Refining a nanobody against an MD-2-related lipid-recognition protein

The target was an MD-2-related lipid-recognition domain-containing protein from Obtectomera: MWARAILFIAFSVTVANSEYVRKKICKDVDSSLCVVHSVIVDPCRQGPSFCLIRPDKSYGMTINMTPKFSASKLKLAVYGDVAQDDSYSVMFRPPKDACDYLFCPMQAEERKLFDMNFSVDKRANGKFPLKVKLWNEEDESQACCFTFTVKAK

The starting binder was a nanobody: EVQLVESGGRLVRTGGSLRLSCAASGLTFSYGPMSWFRQAPGKEREVVADINIGDPYTWHADFVKGRFTISRDNAKNTVYLQMNSLKPEDTAVYYCARETYENKKISYHWGQGTQVTVSS

Here is the predicted structure of the unmutated complex.
């Protein structure tokens, strides 16, 4: 007589969605120069206020902002504070022309909605803030800058 | 499905105060901004204030800055608009709105609105 063991199958359901992320304005910019209304990351699996991401995968980002400055040329960069010491020394996207993502010239007081892609590489490990900075090439003090938290594994 | 129910609109005198409430139901873990809009007779809807549910962001339009304050109570899933120093030009239908992002497209869910009337 063979006894049938009842096997309980544990299942976990993980849903990966686009999410509005918890953002903070960068410490080293004048927050009056840009309103960052919302930031969407796609996909983003939200744990407690972070996106779970994989190195070397491309992720979408939609940024809704109102700059308080005008600029004919814009730069965009993505940095990571992987060491969690506020250095932001890891450059995941070096400063490059942003006018491919936006219509330039950018006018002050015009609400902008734009899409970009980002990725991190294998220098990304653990939970840390990413910094996204957009600035006037002709006056680097004029910037839109925010951070949000990722977990790379 | 998201449902938004505004309340608190009424007749008030110039200089008075009023608090609007927006009770939200059907929300998921996907958090868009919540907003107050208003529409005066013969005018287009205009954004009054924004609040994010997932971070401490708030924003107020210049024409209400210093007079109106948006806030939230996450336990009640409710967004408020505190309206102080009311003027006749604040007379409008006030709408609660939720911005969502689905299939790479931004959409809005609207409440039915609540009437605010400011008398001279």
């Amino acid at each position: 007589m063979w006894a049938r063991a009842i096997l309980f199958i544990a299942f976990s359901v993980t849903v990966a969605n686009s999410e509005y992320v918890r953002k903070k304005i960068c410490k080293d910019v004048d927050s009056s120069l840009c309103v960052v209304h919302s930031v969407i990351v796609d996909p983003c699996r939200q744990g407690p206020s972070f996106c779970l991401i994989r190195p070397d995968k491309s992720y979408g980002m939609t940024i809704n902002m109102t700059p308080k400055f005008s600029a004919s040329k814009l730069k965009l960069a993505v940095y990571g504070d992987v060491a969690q010491d506020d250095s932001y020394s890891v450059m995941f996207r070096p400063p490059k022309d942003a006018c491919d993502y936006l219509f330039c010239p950018m006018q002050a007081e015009e609400r902008k909605l734009f899409d970009m892609n980002f990725s991190v590489d294998k220098r990304a490990n653990g939970k840390f803030p990413l910094k996204v900075k957009l600035w006037n090439e002709e006056d680097e003090s004029q910037a839109c800058c925010f951070t949000f938290t990722v977990k790379a594994k | 499905e998201v449902q938004l129910v505004e309340s608190g609109g009424r007749l008030v005198r110039t200089g008075g105060s009023l608090r609007l409430s927006c009770a939200a139901s059907g929300l998921t873990f996907s958090y868009g901004p919540m907003s107050w809009f208003r529409q005066a007779p013969g005018k287009e809807r205009e954004v009054v204030a924004d609040i994010n549910i997932g971070d401490p962001y708030t924003w107020h339009a210049d024409f209400v800055k210093g007079r109106f304050t948006i806030s939230r109570d996450n336990a009640k899933n409710t967004v408020y608009l505190q309206m102080n120093s009311l003027k006749p030009e604040d007379t409008a239908v006030y709408y609660c709105a939720r911005e969502t992002y689905e299939n790479k497209k931004i959409s809005y869910h609207w409440g039915q609105g609540t009437q605010v009337t400011v008398s001279s």

Residues are numbered sequentially along each chain, not by an antibody scheme. The site spanned target strands bearing H37, I40, D42 and L113, and loops bearing Y20, R22, K23 and R111. The nanobody met it with its three binding loops, CDR1, CDR2 and CDR3. Nothing was measured, and all structures and effects on binding were predicted by a model. Each trial altered the best binder so far, called the parent.

Trial 1, G32->P in CDR1, scored below the parent. The glycine had only grazed target Y20, and the variant could not be placed reliably, so the contacts did not explain the loss.

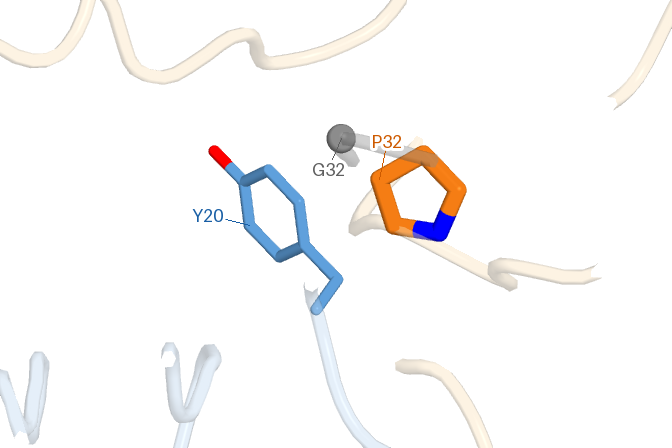
G32->P near target Y20, with the old side chain gray, the new one orange and target residues blue. Only one of the repeated predictions is pictured each time, with dashes for its possible hydrogen bonds; the discussion ignores those that don't recur across predictions.

In trial 2, E99->D in CDR3 was predicted to weaken binding. The glutamate had lain against target Y20 and hydrogen-bonded to it. The variant's pose was uncertain, but aspartate keeps the charge while losing a carbon, which suggested that reach mattered.

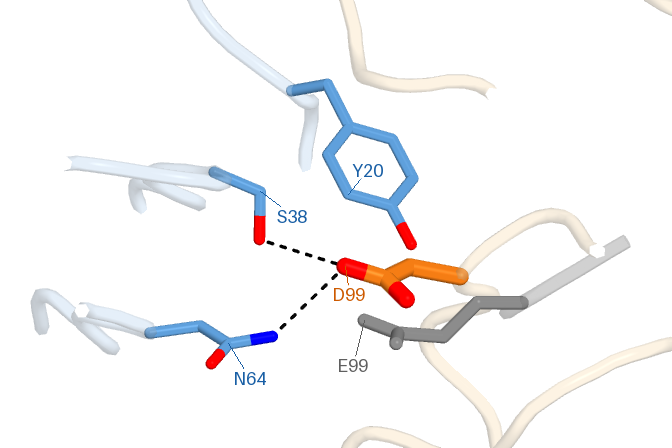
E99->D with target Y20, S38 and N64.

Trial 3 made K104->E in CDR3, which was expected to reduce affinity. The lysine had formed a salt bridge with target D42. No dependable pose emerged, but reversing the charge probably turned attraction into repulsion.

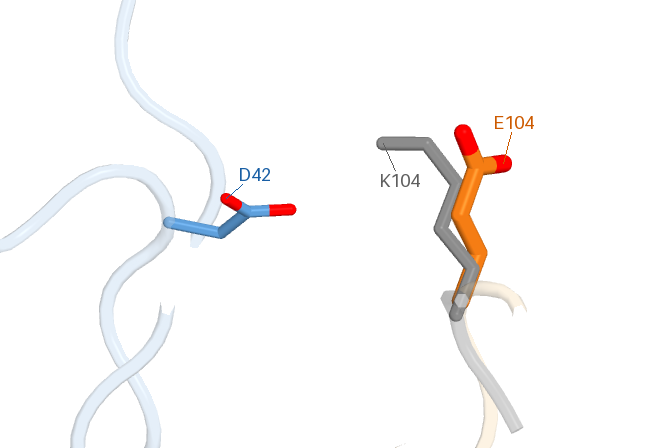
K104->E with target D42.

With D55->L in CDR2, trial 4 scored below the parent. The aspartate had touched target R22 and held target K23 by a salt bridge and a hydrogen bond to its backbone. Leucine's side chain can form neither bond, a plausible cause, although its placement was unresolved.

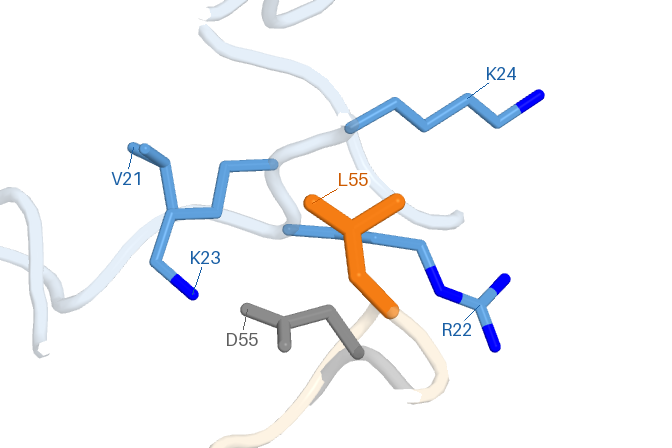
D55->L laid onto the parent's pose, near target R22 and K23.

Trial 5 combined G54->F in CDR2 with T100->V and Y101->F in CDR3, and was predicted to strengthen binding. F54 kept the backbone hydrogen bond to target R22 and added packing against target R22 and P48, while binder D55 lost its contact with that arginine. F101 stayed on target Y20 and I40 and exchanged target S18 for T62. V100, like the threonine, merely brushed target Y20. The added ring may have filled unused space, but no substitution was tested alone. All three were carried forward.

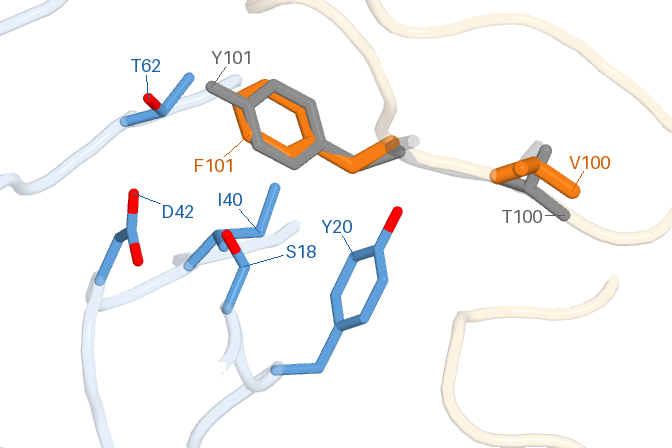
Y101->F and T100->V with target S18, Y20, I40 and T62.

In trial 6, Y57->I in CDR2 scored above the parent and was kept. The tyrosine had rested on target V35 and V36, whereas isoleucine only skimmed target I25 and V35. Elsewhere, binder W59 gained packing against target T66 and R111, binder Y31 reached target S18, and binder F101 left target T62. A smaller side chain may have let its neighbors settle better.

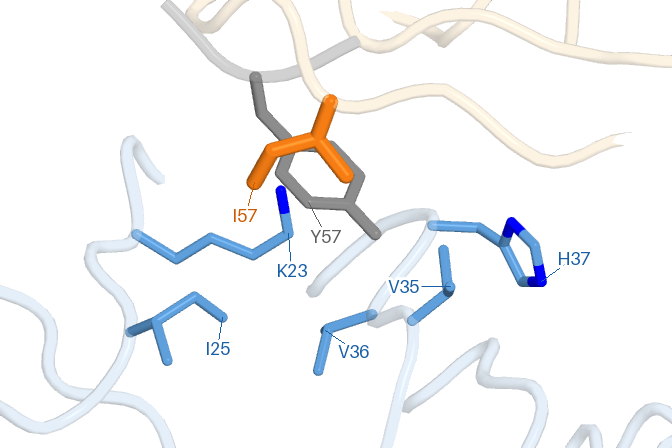
Y57->I with target I25, V35 and V36.

Trial 7, G32->F in CDR1, was expected to reduce affinity sharply. Glycine had been just within reach of target Y20, and the variant had no reliable pose. The ring may have been too bulky for this part of the loop.

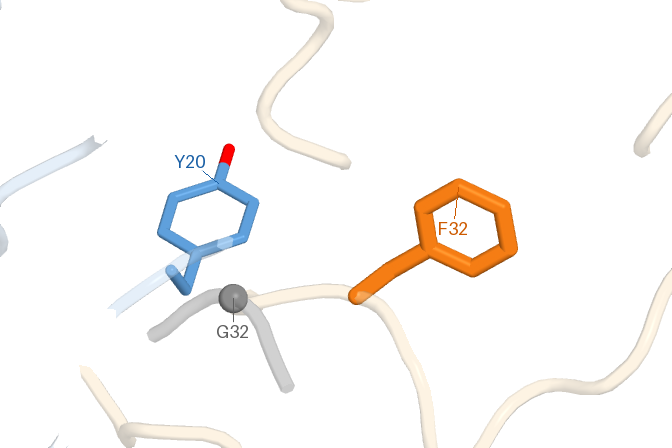
G32->F with target Y20.

Trial 8 changed each loop, with Y31->M, D55->A and E99->S, and scored far below the parent. Y31 had packed against target S18, Y20 and P48, while D55 by then scarcely met target K23. E99 had hydrogen-bonded to target Y20, S38 and N64, a network that serine is probably too short to span. The new pose was uncertain, and the loss could not be assigned to one substitution.

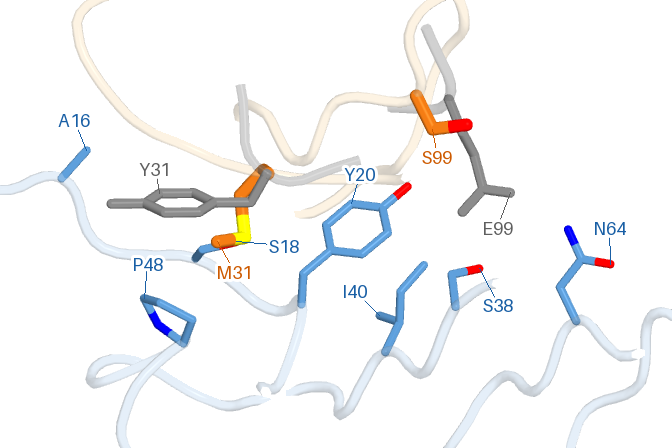
Y31->M and E99->S laid onto the parent's pose, with target S18, Y20, S38, P48 and N64.

In trial 9, P33->L, W59->Y and F101->H, again one per loop, were predicted to weaken binding greatly. P33 had touched target S38, W59 had covered target V35, H37, T66 and R111, and F101 had lain across target E19, Y20, I40 and D42. Smaller or more polar rings may have covered these patches poorly, but the effects were not separated and the new contacts were unclear.

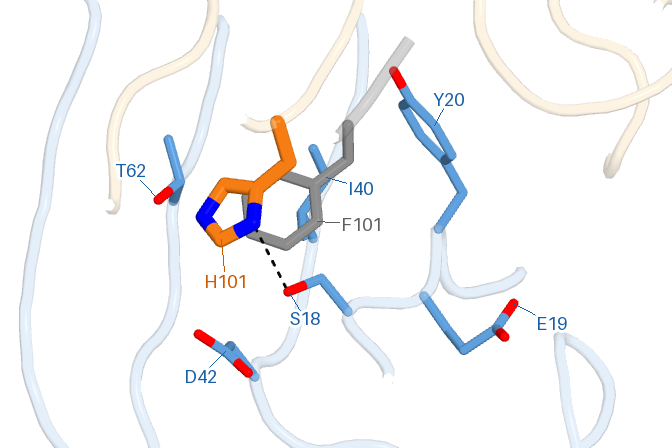
F101->H with target E19, Y20, I40 and D42.

Trial 10 joined D50->N and D55->E in CDR2 to F101->D in CDR3, and scored far below the parent. D50 had formed a hydrogen bond to target H37 and a salt bridge to target R111, while D55 hardly engaged target K23. Asparagine cannot keep that bridge, and aspartate at 101 would bring a negative charge near target E19 and D42. Either could have hurt, though no trustworthy pose was available to check.

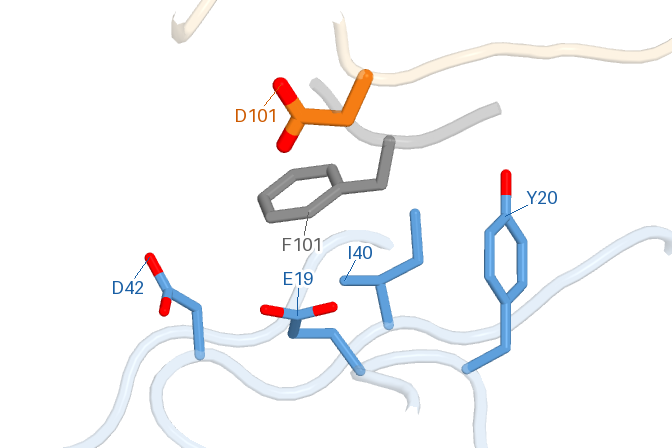
F101->D laid onto the parent's pose, with target E19, Y20, I40 and D42.

Trial 11 made P33->L in CDR1, P56->G in CDR2 and I106->V in CDR3, which together were expected to enhance affinity. Position 33 shifted its packing from target S38 to H37, and position 56 had no lasting contact before or after. V106 kept target L113 but gave up target I40 and T62. Binder Y31 moved from target S18 to R22, binder I57 settled on target I25, and the backbone of binder V100 hydrogen-bonded to target Y20, while contacts of binder F54 with target P48 and binder F101 with target E19 disappeared. Removing two prolines may have let the loops readjust. All three substitutions were kept, so L33, also present in trial 9, was at least tolerable here.

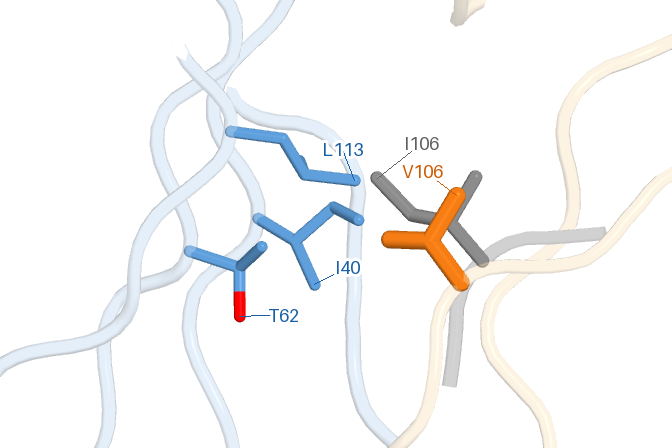
I106->V with target I40, T62 and L113.

Trial 12 repeated G32->P, which scored above the parent and was carried forward. Proline packed against target Y20, which glycine had only grazed. Binder S30 gained a backbone hydrogen bond to target S18, binder L33 reached target S38, and binder F54 reached target Y20, although binder Y31 left target R22 and binder F101 left target S18. In trial 1 this substitution had created consecutive prolines at 32 and 33. Having leucine next door perhaps explained the reversal, though other positions had changed too.

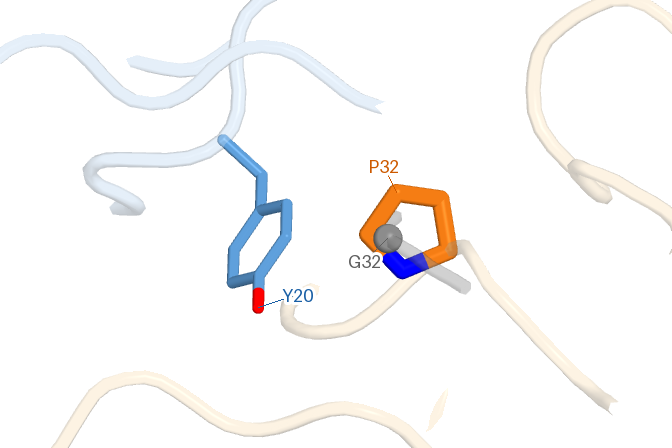
G32->P beside target Y20.

Trial 13 repeated E99->D, and binding was predicted to weaken greatly. The glutamate had rested on target Y20 and hydrogen-bonded to target Y20, S38 and N64. The variant could not be positioned with confidence, but the result again suggested that charge could not make up for lost length.

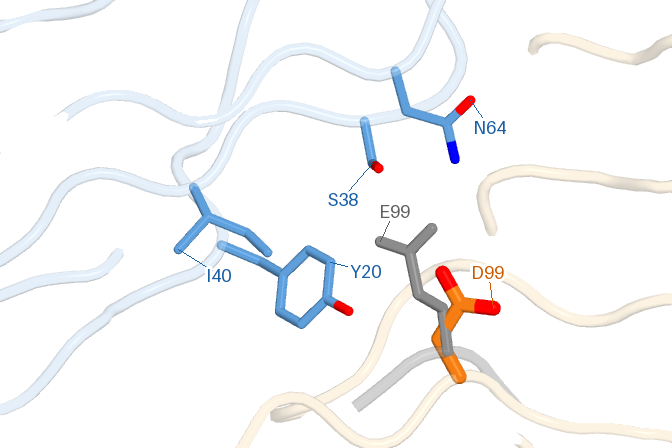
E99->D with target Y20, S38, I40 and N64.

In trial 14, S30->K in CDR1 scored about level with the parent, which was retained. The backbone hydrogen bond to target S18 gave way to a glancing contact with target Y20, so that bond seemed to contribute little.

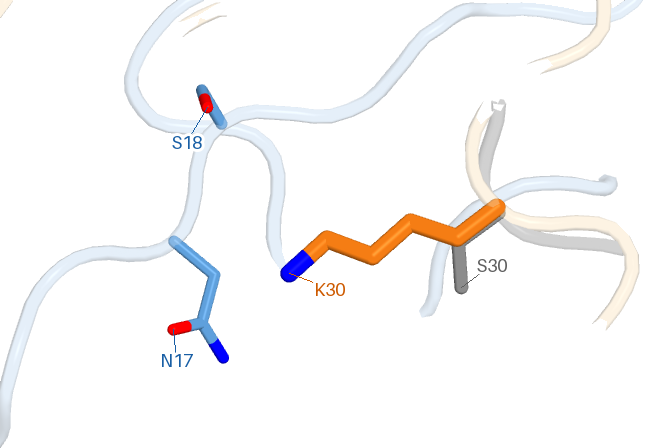
S30->K with target N17 and S18.

Trial 15, N52->S in CDR2, was expected to reduce affinity severely. Asparagine had hydrogen-bonded to the backbone of target H37, whereas serine only brushed target K23 and H37. Binder S30, Y31 and L33 also lost their respective contacts with target S18, Y20 and S38. The longer amide probably helped seat CDR1 as well as its own loop.

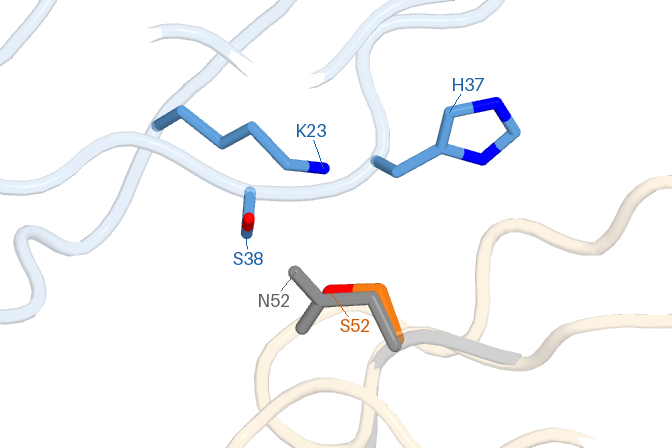
N52->S with target K23, H37 and S38.

Trial 16 combined the reversions P32->G and F54->G with V100->I, and scored below the parent. G32 barely reached target Y20, and G54 lost the ring's packing against target Y20, V21, R22 and P48. Position 100 remained marginal. Binder S30, L33 and F101 also came away from target S18, S38 and Y20, respectively. Thinner packing around that tyrosine was a likely cause, though each substitution's share was unknown.

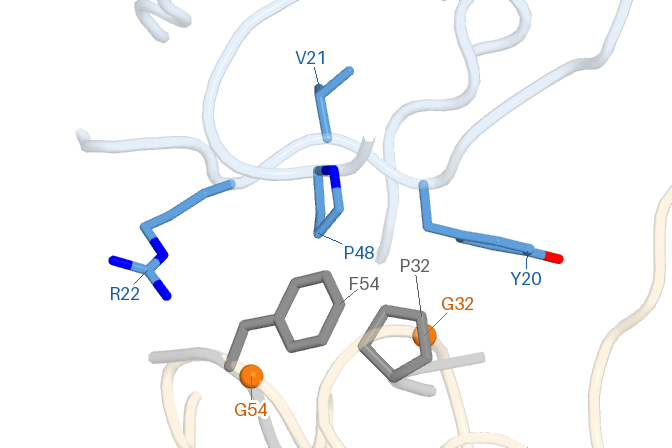
F54->G and P32->G with target Y20, V21, R22 and P48.

In trial 17, K104->T in CDR3 was predicted to weaken binding greatly. Threonine made no stable contact in place of the salt bridge to target D42. Binder F101 gained target S18, but binder S30, L33 and W59 lost target S18, S38 and R111, respectively. Together with trial 3, this suggested that the position needed a long, positive side chain, and that avoiding repulsion was not enough.

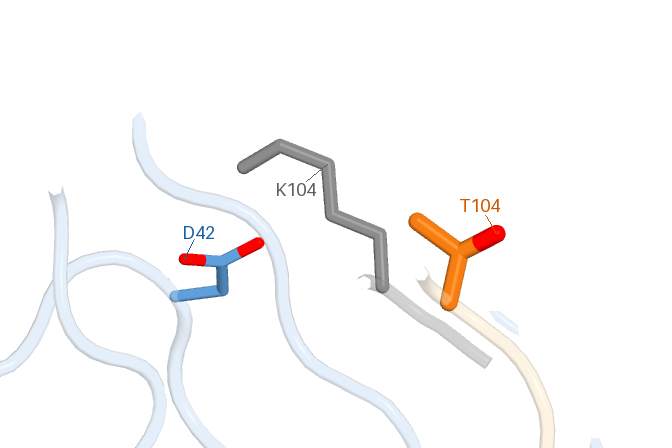
K104->T with target D42.

The best design came from trial 12 and scored far above the start, with a confidently predicted interface: EVQLVESGGRLVRTGGSLRLSCAASGLTFSYPLMSWFRQAPGKEREVVADINIFDGITWHADFVKGRFTISRDNAKNTVYLQMNSLKPEDTAVYYCAREVFENKKVSYHWGQGTQVTVSS

It carried G32->P, P33->L, G54->F, P56->G, Y57->I, T100->V, Y101->F and I106->V.

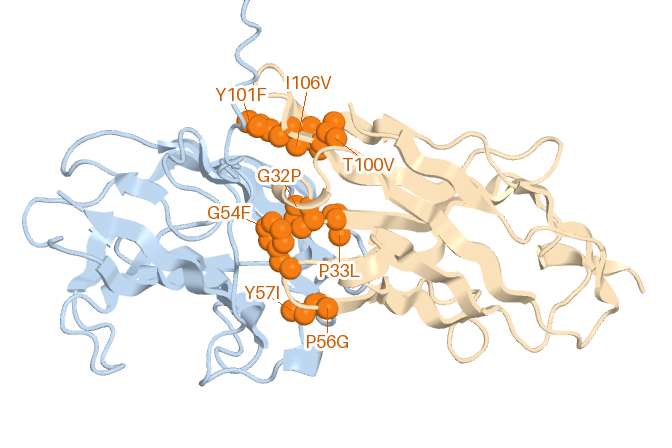
The final complex, with the target pale blue, the binder pale orange and side chains that differ from the start as orange spheres.

For this target, the predictions favored polar side chains long enough to meet their partners: glutamate at binder 99 for target Y20, S38 and N64, lysine at 104 for target D42, and asparagine at 52 for the backbone of target H37. Aspartates at binder 55 and 50 paired with target K23 and R111, although position 50 was never tested alone.

They also favored enclosing target Y20 with binder Y31, P32, F54 and F101, and covering target V35 and H37 with binder W59 beside a compact I57. Support for the aromatic residues came only from combined substitutions, and proline at 32 helped only in the later parent carrying L33. The predictions argued against shortening binder 52 or 99, removing or reversing the charge at 104, and placing phenylalanine at 32 or leucine at 55, and less certainly against histidine or aspartate at 101.